Engineer: The target is a bacterial Peptidase M15A C-terminal domain-containing protein.

Target sequence: MNILKFCALVITLRAKWPFSVTSWGRTVKHNKDVGGVEGSDHLMWLGMDVILEPMEKNLDFEKDAGKIGLTALFENDHYHLQINRI

Starting binder sequence: QSEREILRAAILNIKALSPTGDIEAVSERSLPEAQRRAFRRLRRMSRTDPEAFAEVIAREMTAYLNANQ

The predicted pose of the binder on its target:
Amino acid sequence: MNILKFCALVITLRAKWPFSVTSWGRTVKHNKDVGGVEGSDHLMWLGMDVILEPMEKNLDFEKDAGKIGLTALFENDHYHLQINRI
Amino acid sequence: QSEREILRAAILNIKALSPTGDIEAVSERSLPEAQRRAFRRLRRMSRTDPEAFAEVIAREMTAYLNANQ
């Protein structure tokens, strides 16, 4: 999997769901600080944080993301989009 | 400025032309002539410095997405 395919999926989702991108590829130290397994470098770029308008939990958005191969995780003040690993 | 617009257009076309997202699967001849230099730069970067390639894609497409709200 690669960043161009991920980008294409995000743009597809954005055609229906207005959102802004706040970060892309930043898998900061949080995954590492408690001895957790960090993702590989290529997986870092296959995830981003977005803000919906309005920013609230939205099950239809989550379902639409799933249909095209993305996982949308609600994290209160943003959604995290990442590639599905199956 | 104008180079950045061409770069973004090239990125958008590359992703549209490759169902797998593999830049090596994209034929340069499938791109408008004005975008072919940008395509060759991107392809060279993907081969020689994959992290810089990913940073360019992420940077330019973030700007594209946020500007086209």
């Amino acid at each position: 999997m690669n960043i161009l395919k991920f980008c294409a999926l995000v743009i597809t989702l954005r055609a229906k769901w207005p959102f802004s991108v706040t970060s892309w590829g930043r898998t900061v130290k949080h995954n590492k600080d408690v001895g957790g397994v960090e993702g590989s470098d290529h997986l870092m770029w296959l995830g981003m944080d977005v803000i919906l308008e309005p920013m609230e939990k939205n099950l239809d958005f989550e379902k639409d993301a799933g249909k095209i191969g993305l996982t949308a995780l609600f994290e209160n003040d943003h959604y995290h989009l990442q590639i599905n690993r199956i | 400025q104008s180079e950045r617009e061409i770069l973004r257009a090239a990125i958008l076309n590359i992703k549209a032309l490759s169902p797998t997202g593999d830049i090596e699967a994209v034929s340069e001849r499938s791109l408008p002539e004005a975008q072919r230099r940008a395509f060759r730069r991107l392809r060279r970067m993907s081969r020689t410095d994959p992290e810089a390639f990913a940073e360019v894609i992420a940077r330019e497409m973030t700007a594209y997405l946020n500007a086209n709200q």

Analyst: Every structure and binding outcome discussed here is a computational prediction, not a measurement.

Engineer: What does D22N do in the binder's loop after helix 1?

Analyst: The variant is predicted to bind far worse than the starting design. D22 only grazes target N2, yet with asparagine there the binder has no reliable placement. The substitution removes a negative charge at nearly constant size, and that faint contact does not explain the loss.

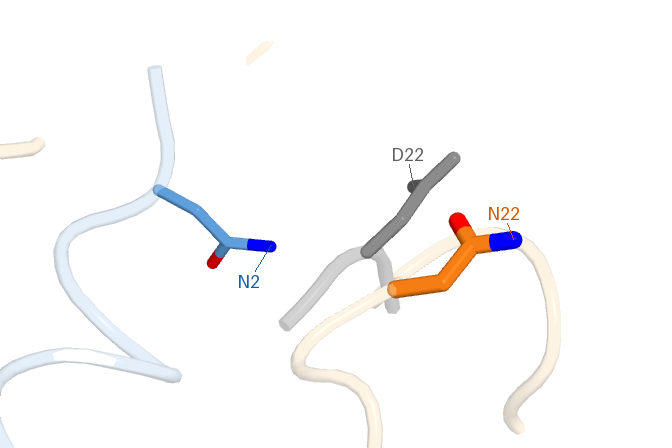
Binder substitution D22N beside target N2, with the old side chain gray, the new one orange and target residues blue. In every panel, a dashed line is a polar contact in that particular model; only those that persist from model to model count as bonds in the text.

Engineer: How about P19V+F53H+Y64L, spanning that loop and helix 3?

Analyst: Predicted affinity is much lower, and no convincing complex forms. In the starting design, F53 rests against target I3 and L4, while P19 and Y64 just brush target K5 and I11, respectively. Polar histidine may suit those aliphatic neighbors poorly, but its effect cannot be separated from the other two.

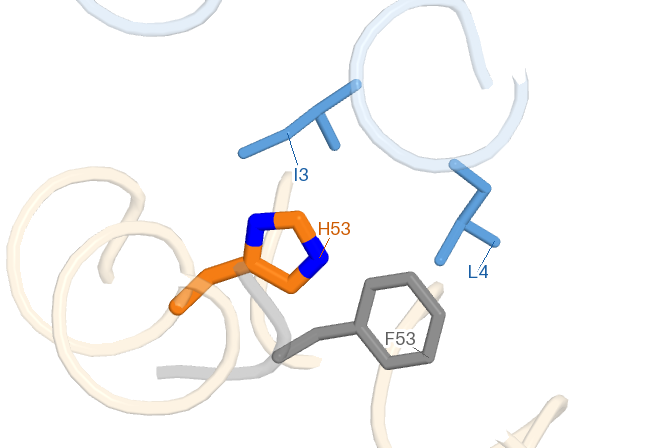
Binder substitution F53H with target I3 and L4.

Engineer: What happens with D22L+E51Q+N68S?

Analyst: This variant is predicted to bind much worse, with no dependable pose. E51Q removes a negative charge near target D41, which in principle eases repulsion. However, N68S shortens a residue that hydrogen bonds with target R14 through a backbone group, and D22L puts a hydrophobic side chain in the loop. No single substitution can be blamed.

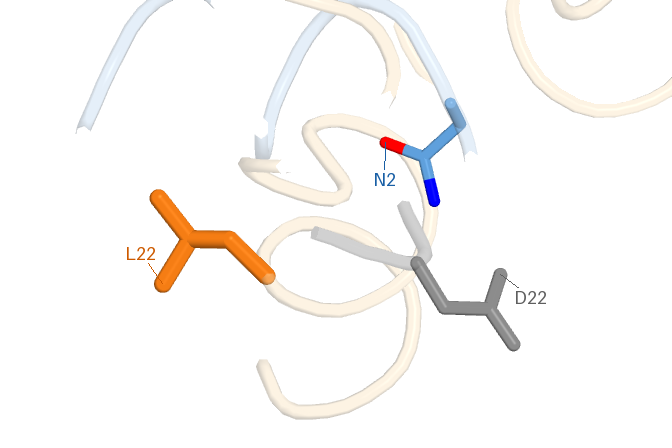
Binder substitution D22L near target N2, with the variant laid onto the earlier design's pose.

Engineer: And F53K alone, in helix 3?

Analyst: Predicted affinity falls sharply. Lysine keeps no stable contact where phenylalanine lies against target I3 and L4, and binder K15 also loses its packing with target I11. The likely lesson is that this nonpolar patch wants a hydrophobic partner, which a flexible, charged side chain replaces badly.

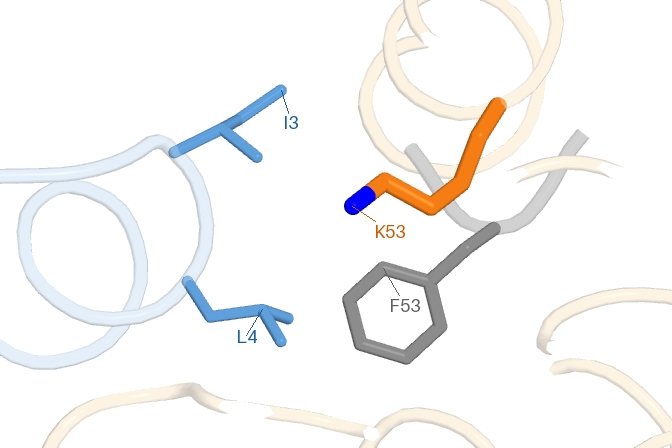
Binder substitution F53K with target I3 and L4.

Engineer: What about T20D in the loop?

Analyst: It is predicted to bind better, and it becomes the working design. Threonine and aspartate both make a backbone hydrogen bond with target N2, so the contacts do not account for the gain. Aspartate often suits turns and might favor a useful loop shape, though that is an inference.

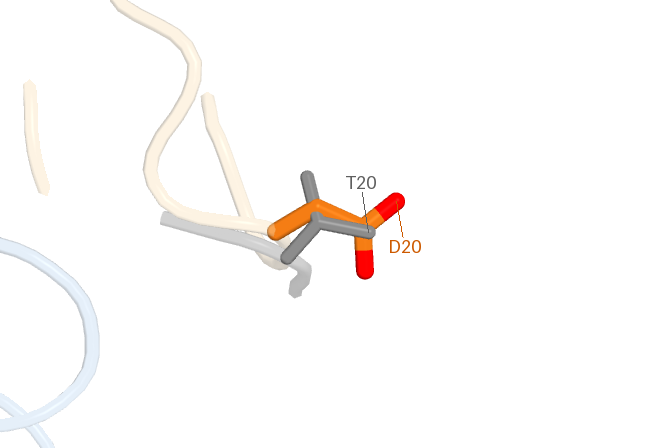
Close-up of binder substitution T20D.

Engineer: With D20 carried forward, what does L65P do near the end of helix 3?

Analyst: It gives far lower predicted affinity than the working design. L65 nestles against target R14 and V21 and has a backbone hydrogen bond with R14, whereas the variant finds no trustworthy pose. Proline lacks both leucine's reach and the amide hydrogen a helix needs, so it probably disturbs packing and backbone together.

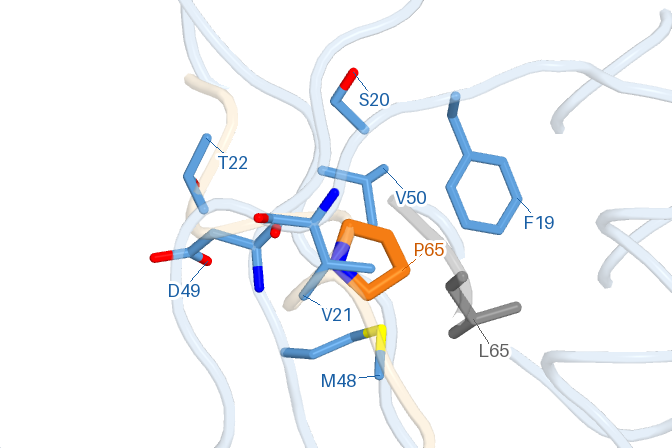
Binder substitution L65P laid onto the earlier design's pose, with target residues including F19, S20 and V21.

Engineer: How does D22M fare in the loop?

Analyst: The binder is predicted to bind far worse, and its position on the target becomes uncertain. Methionine replaces a short, charged side chain with a long, nonpolar one. Since D22 hardly meets target N2, the cause may lie in the loop's own conformation.

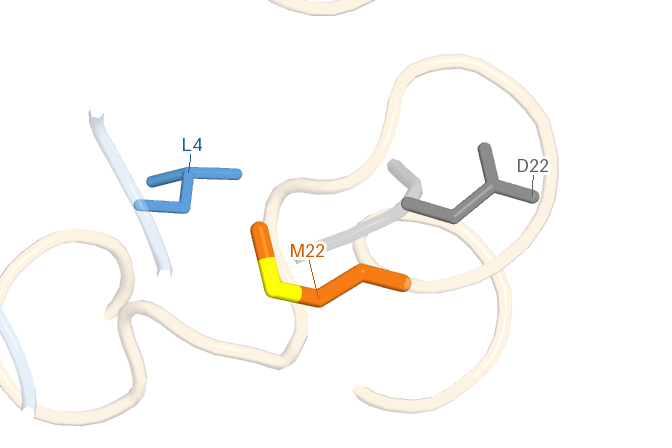
Binder substitution D22M near target L4, overlaid on the earlier design's pose.

Engineer: What about A58P, midway along helix 3?

Analyst: Predicted affinity is much lower. The small methyl group of A58 tucks against target W24 and W45, and with proline no clear binding arrangement emerges. A proline here would plausibly kink the helix that supplies most of the interface.

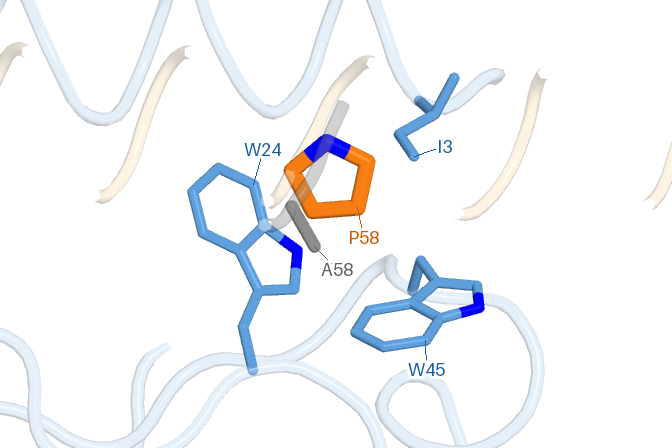
Binder substitution A58P with target I3, W24 and W45.

Engineer: And I14W, in helix 1?

Analyst: That variant is predicted to bind much worse. I14 makes only glancing contact with target L4, and tryptophan leaves the complex poorly defined. The bulky ring may crowd the interface or the binder's own helices, so a light contact need not mean spare room.

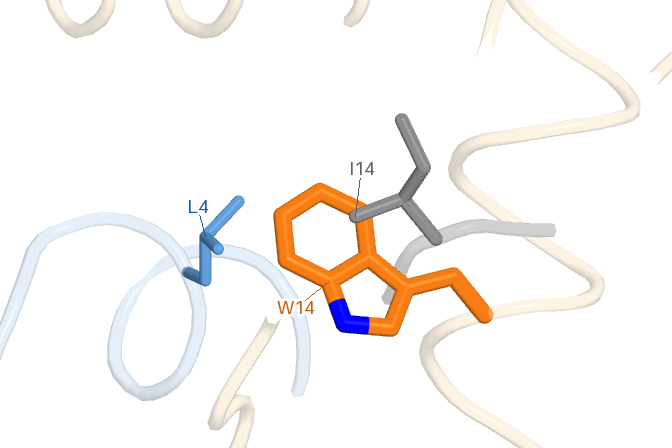
Binder substitution I14W with target L4.

Engineer: What does L65W do?

Analyst: It lowers predicted affinity greatly. Leucine's fit against target R14 and V21 gives way to an unreliable pose. Tryptophan is hydrophobic and can sit in a helix, so excess bulk is the likelier problem. Together with L65P, this suggests that the site depends on leucine's size and shape.

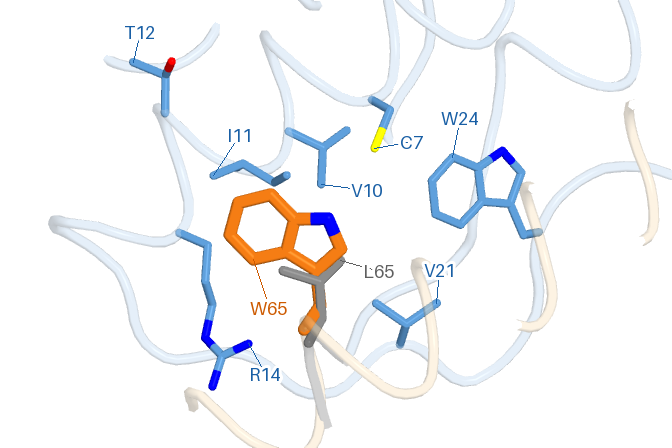
Binder substitution L65W laid onto the earlier design's pose, with target residues including I11, R14 and V21.

Engineer: How about E55Y in helix 3?

Analyst: The variant is predicted to bind worse. Tyrosine lies against target W45 as glutamate does, but binder E51 loses its hydrogen bond to that tryptophan. The added ring gains no new partner and may unsettle the neighboring polar contact.

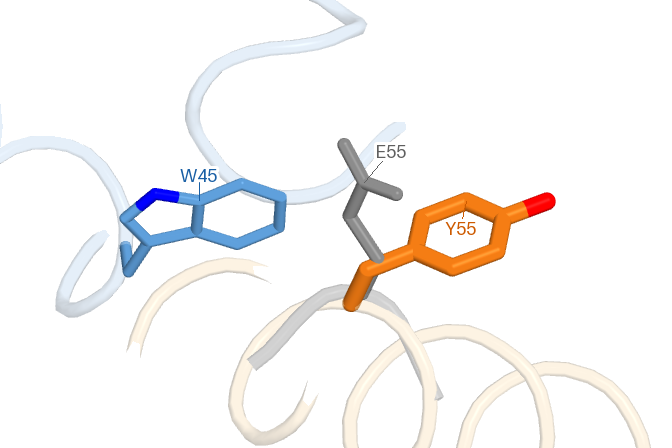
Binder substitution E55Y with target W45.

Engineer: And A54W, one position earlier?

Analyst: Here predicted affinity is far lower, with no credible bound arrangement. A54 sits directly against target W45. A small side chain probably lets helix 3 approach closely, while a large indole ring would hold the surfaces apart.

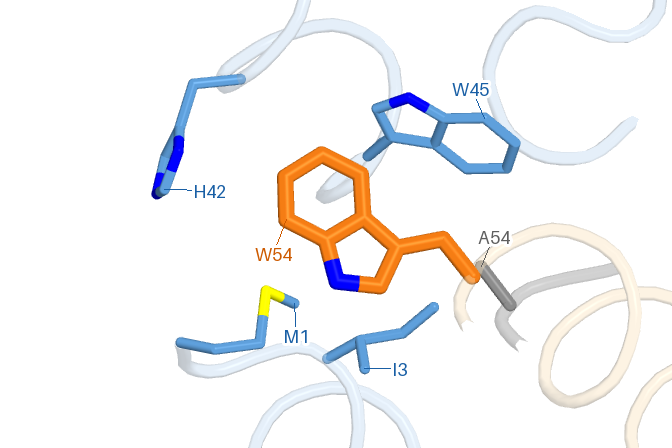
Binder substitution A54W with target M1, I3, H42 and W45.

Engineer: What comes of I11S+D22S+F53P, across helix 1, the loop and helix 3?

Analyst: It is predicted to bind worse. F53 loses its packing against target L4, and the faint contacts of binder I11 with target L4 and binder D22 with target N2 disappear. The pose shifts, bringing binder L17, I23 and Q35 against target K16, K67 and A15, respectively. Meanwhile, binder K15 leaves target A8 and I11, and P19 loses a backbone hydrogen bond with target K5. The new contacts apparently fail to compensate, and each substitution's share is unknown.

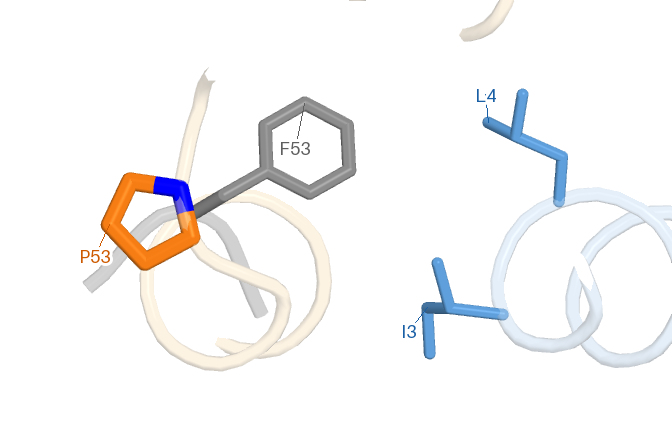
Binder substitution F53P with target I3 and L4.

Engineer: What about K15V+A54S+E55R, in helices 1 and 3?

Analyst: Predicted affinity is higher, so all three join D20 in the working design. V15 retains lysine's packing against target C7 and A8, though not target I11, while S54 and R55 both stay against target W45. Binder I14 now settles onto target L4, and P19 gives up its backbone hydrogen bond with target K5. Valine may suit the nonpolar patch, serine remains small, and arginine can lie along an aromatic ring, but none can be credited individually.

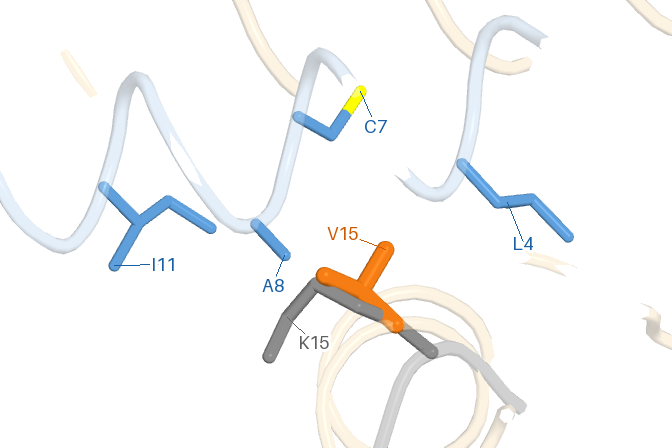
Binder substitution K15V with target L4, C7, A8 and I11.

Engineer: What does A34R do in helix 2?

Analyst: Predicted affinity is essentially unchanged, and the working design keeps A34. Neither side chain makes a lasting contact with the target, which probably explains why the added length and charge matter so little.

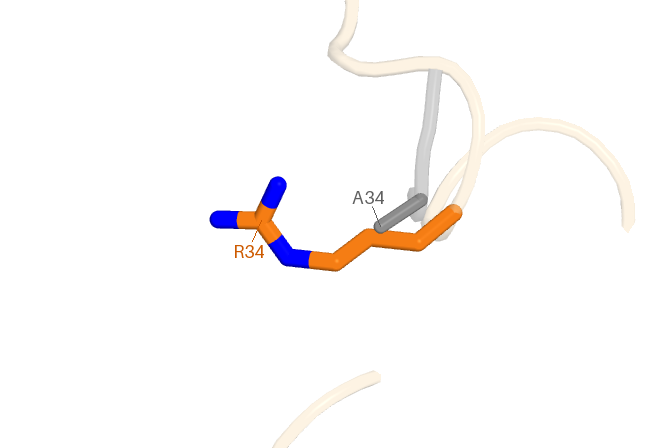
Close-up of binder substitution A34R.

Engineer: How does D22N fare in the current working design?

Analyst: It is predicted to bind better and is carried forward. Aspartate and asparagine each only skim target N2, so the contacts offer no explanation. The same substitution is strongly unfavorable in the starting design, which lacks T20D and K15V+A54S+E55R. Perhaps D20 makes a second negative charge in the loop unhelpful, but the other substitutions could also contribute.

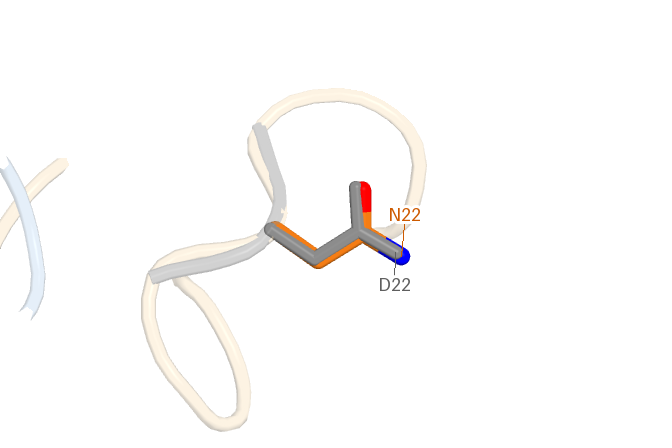
Close-up of binder substitution D22N.

Engineer: And F53I+N68E+Q69E, in helix 3 and the tail?

Analyst: Predicted affinity is lower, so the working design stands. I53 meets target M1 in place of I3 and L4. E68 loses the backbone hydrogen bond with target R14 and scarcely reaches it despite their opposite charges, although E69 turns a light contact with target S20 into a hydrogen bond. Binder G21 switches its backbone hydrogen bond from target N2 to M1, while binder I57 and M61 lose packing with target L4 and C7, respectively. The lost packing may outweigh the new bonds, but the substitutions' effects are not isolated.

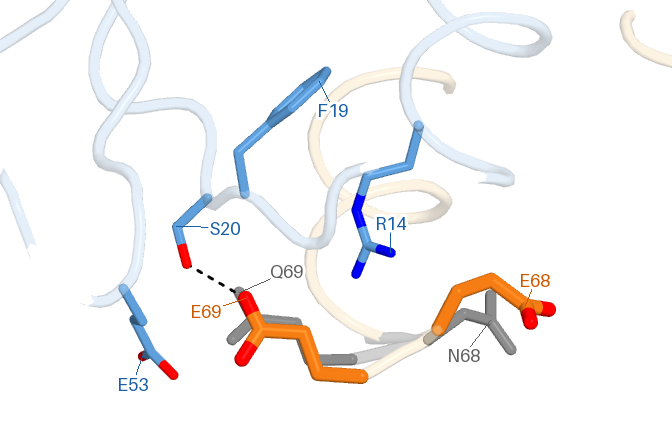
Binder substitutions N68E+Q69E with target R14, F19, S20 and E53.

Engineer: Which design is best overall?

Analyst: It is the one carrying K15V+T20D+D22N+A54S+E55R, which is predicted to bind far better than the starting design and has a confidently modelled interface.

Its sequence is: QSEREILRAAILNIVALSPDGNIEAVSERSLPEAQRRAFRRLRRMSRTDPEAFSRVIAREMTAYLNANQ

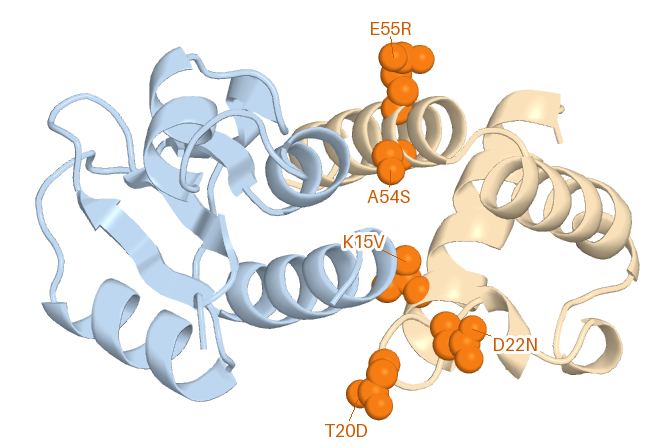
The whole final complex, with the target pale blue, the binder pale orange and side chains that differ from the start as orange spheres.

Engineer: What does this target want from a binder?

Analyst: The predictions favor an unbroken helix 3 with a closely fitted hydrophobic face. Binder F53 and I57 cover target I3 and L4, M61 meets target C7 and W24, T62 meets target V21, and L65 fits against target R14 and V21. Small side chains appear best at binder 54 and 58, against target W45, which also packs with binder R55 and hydrogen bonds with binder E51. From helix 1, aliphatic I14 and V15 cover target L4, C7 and A8.

At the edges, the modelled interface uses backbone-mediated hydrogen bonds, from binder G21, N66 and N68 to target N2, V21 and R14, respectively. In the binder's loop, the predictions favor D20, with N22 favored only in the later sequence context. They argue against proline in helix 3, tryptophan at binder 14, 54 or 65, tyrosine at 55, methionine at 22, and giving up the phenylalanine at 53.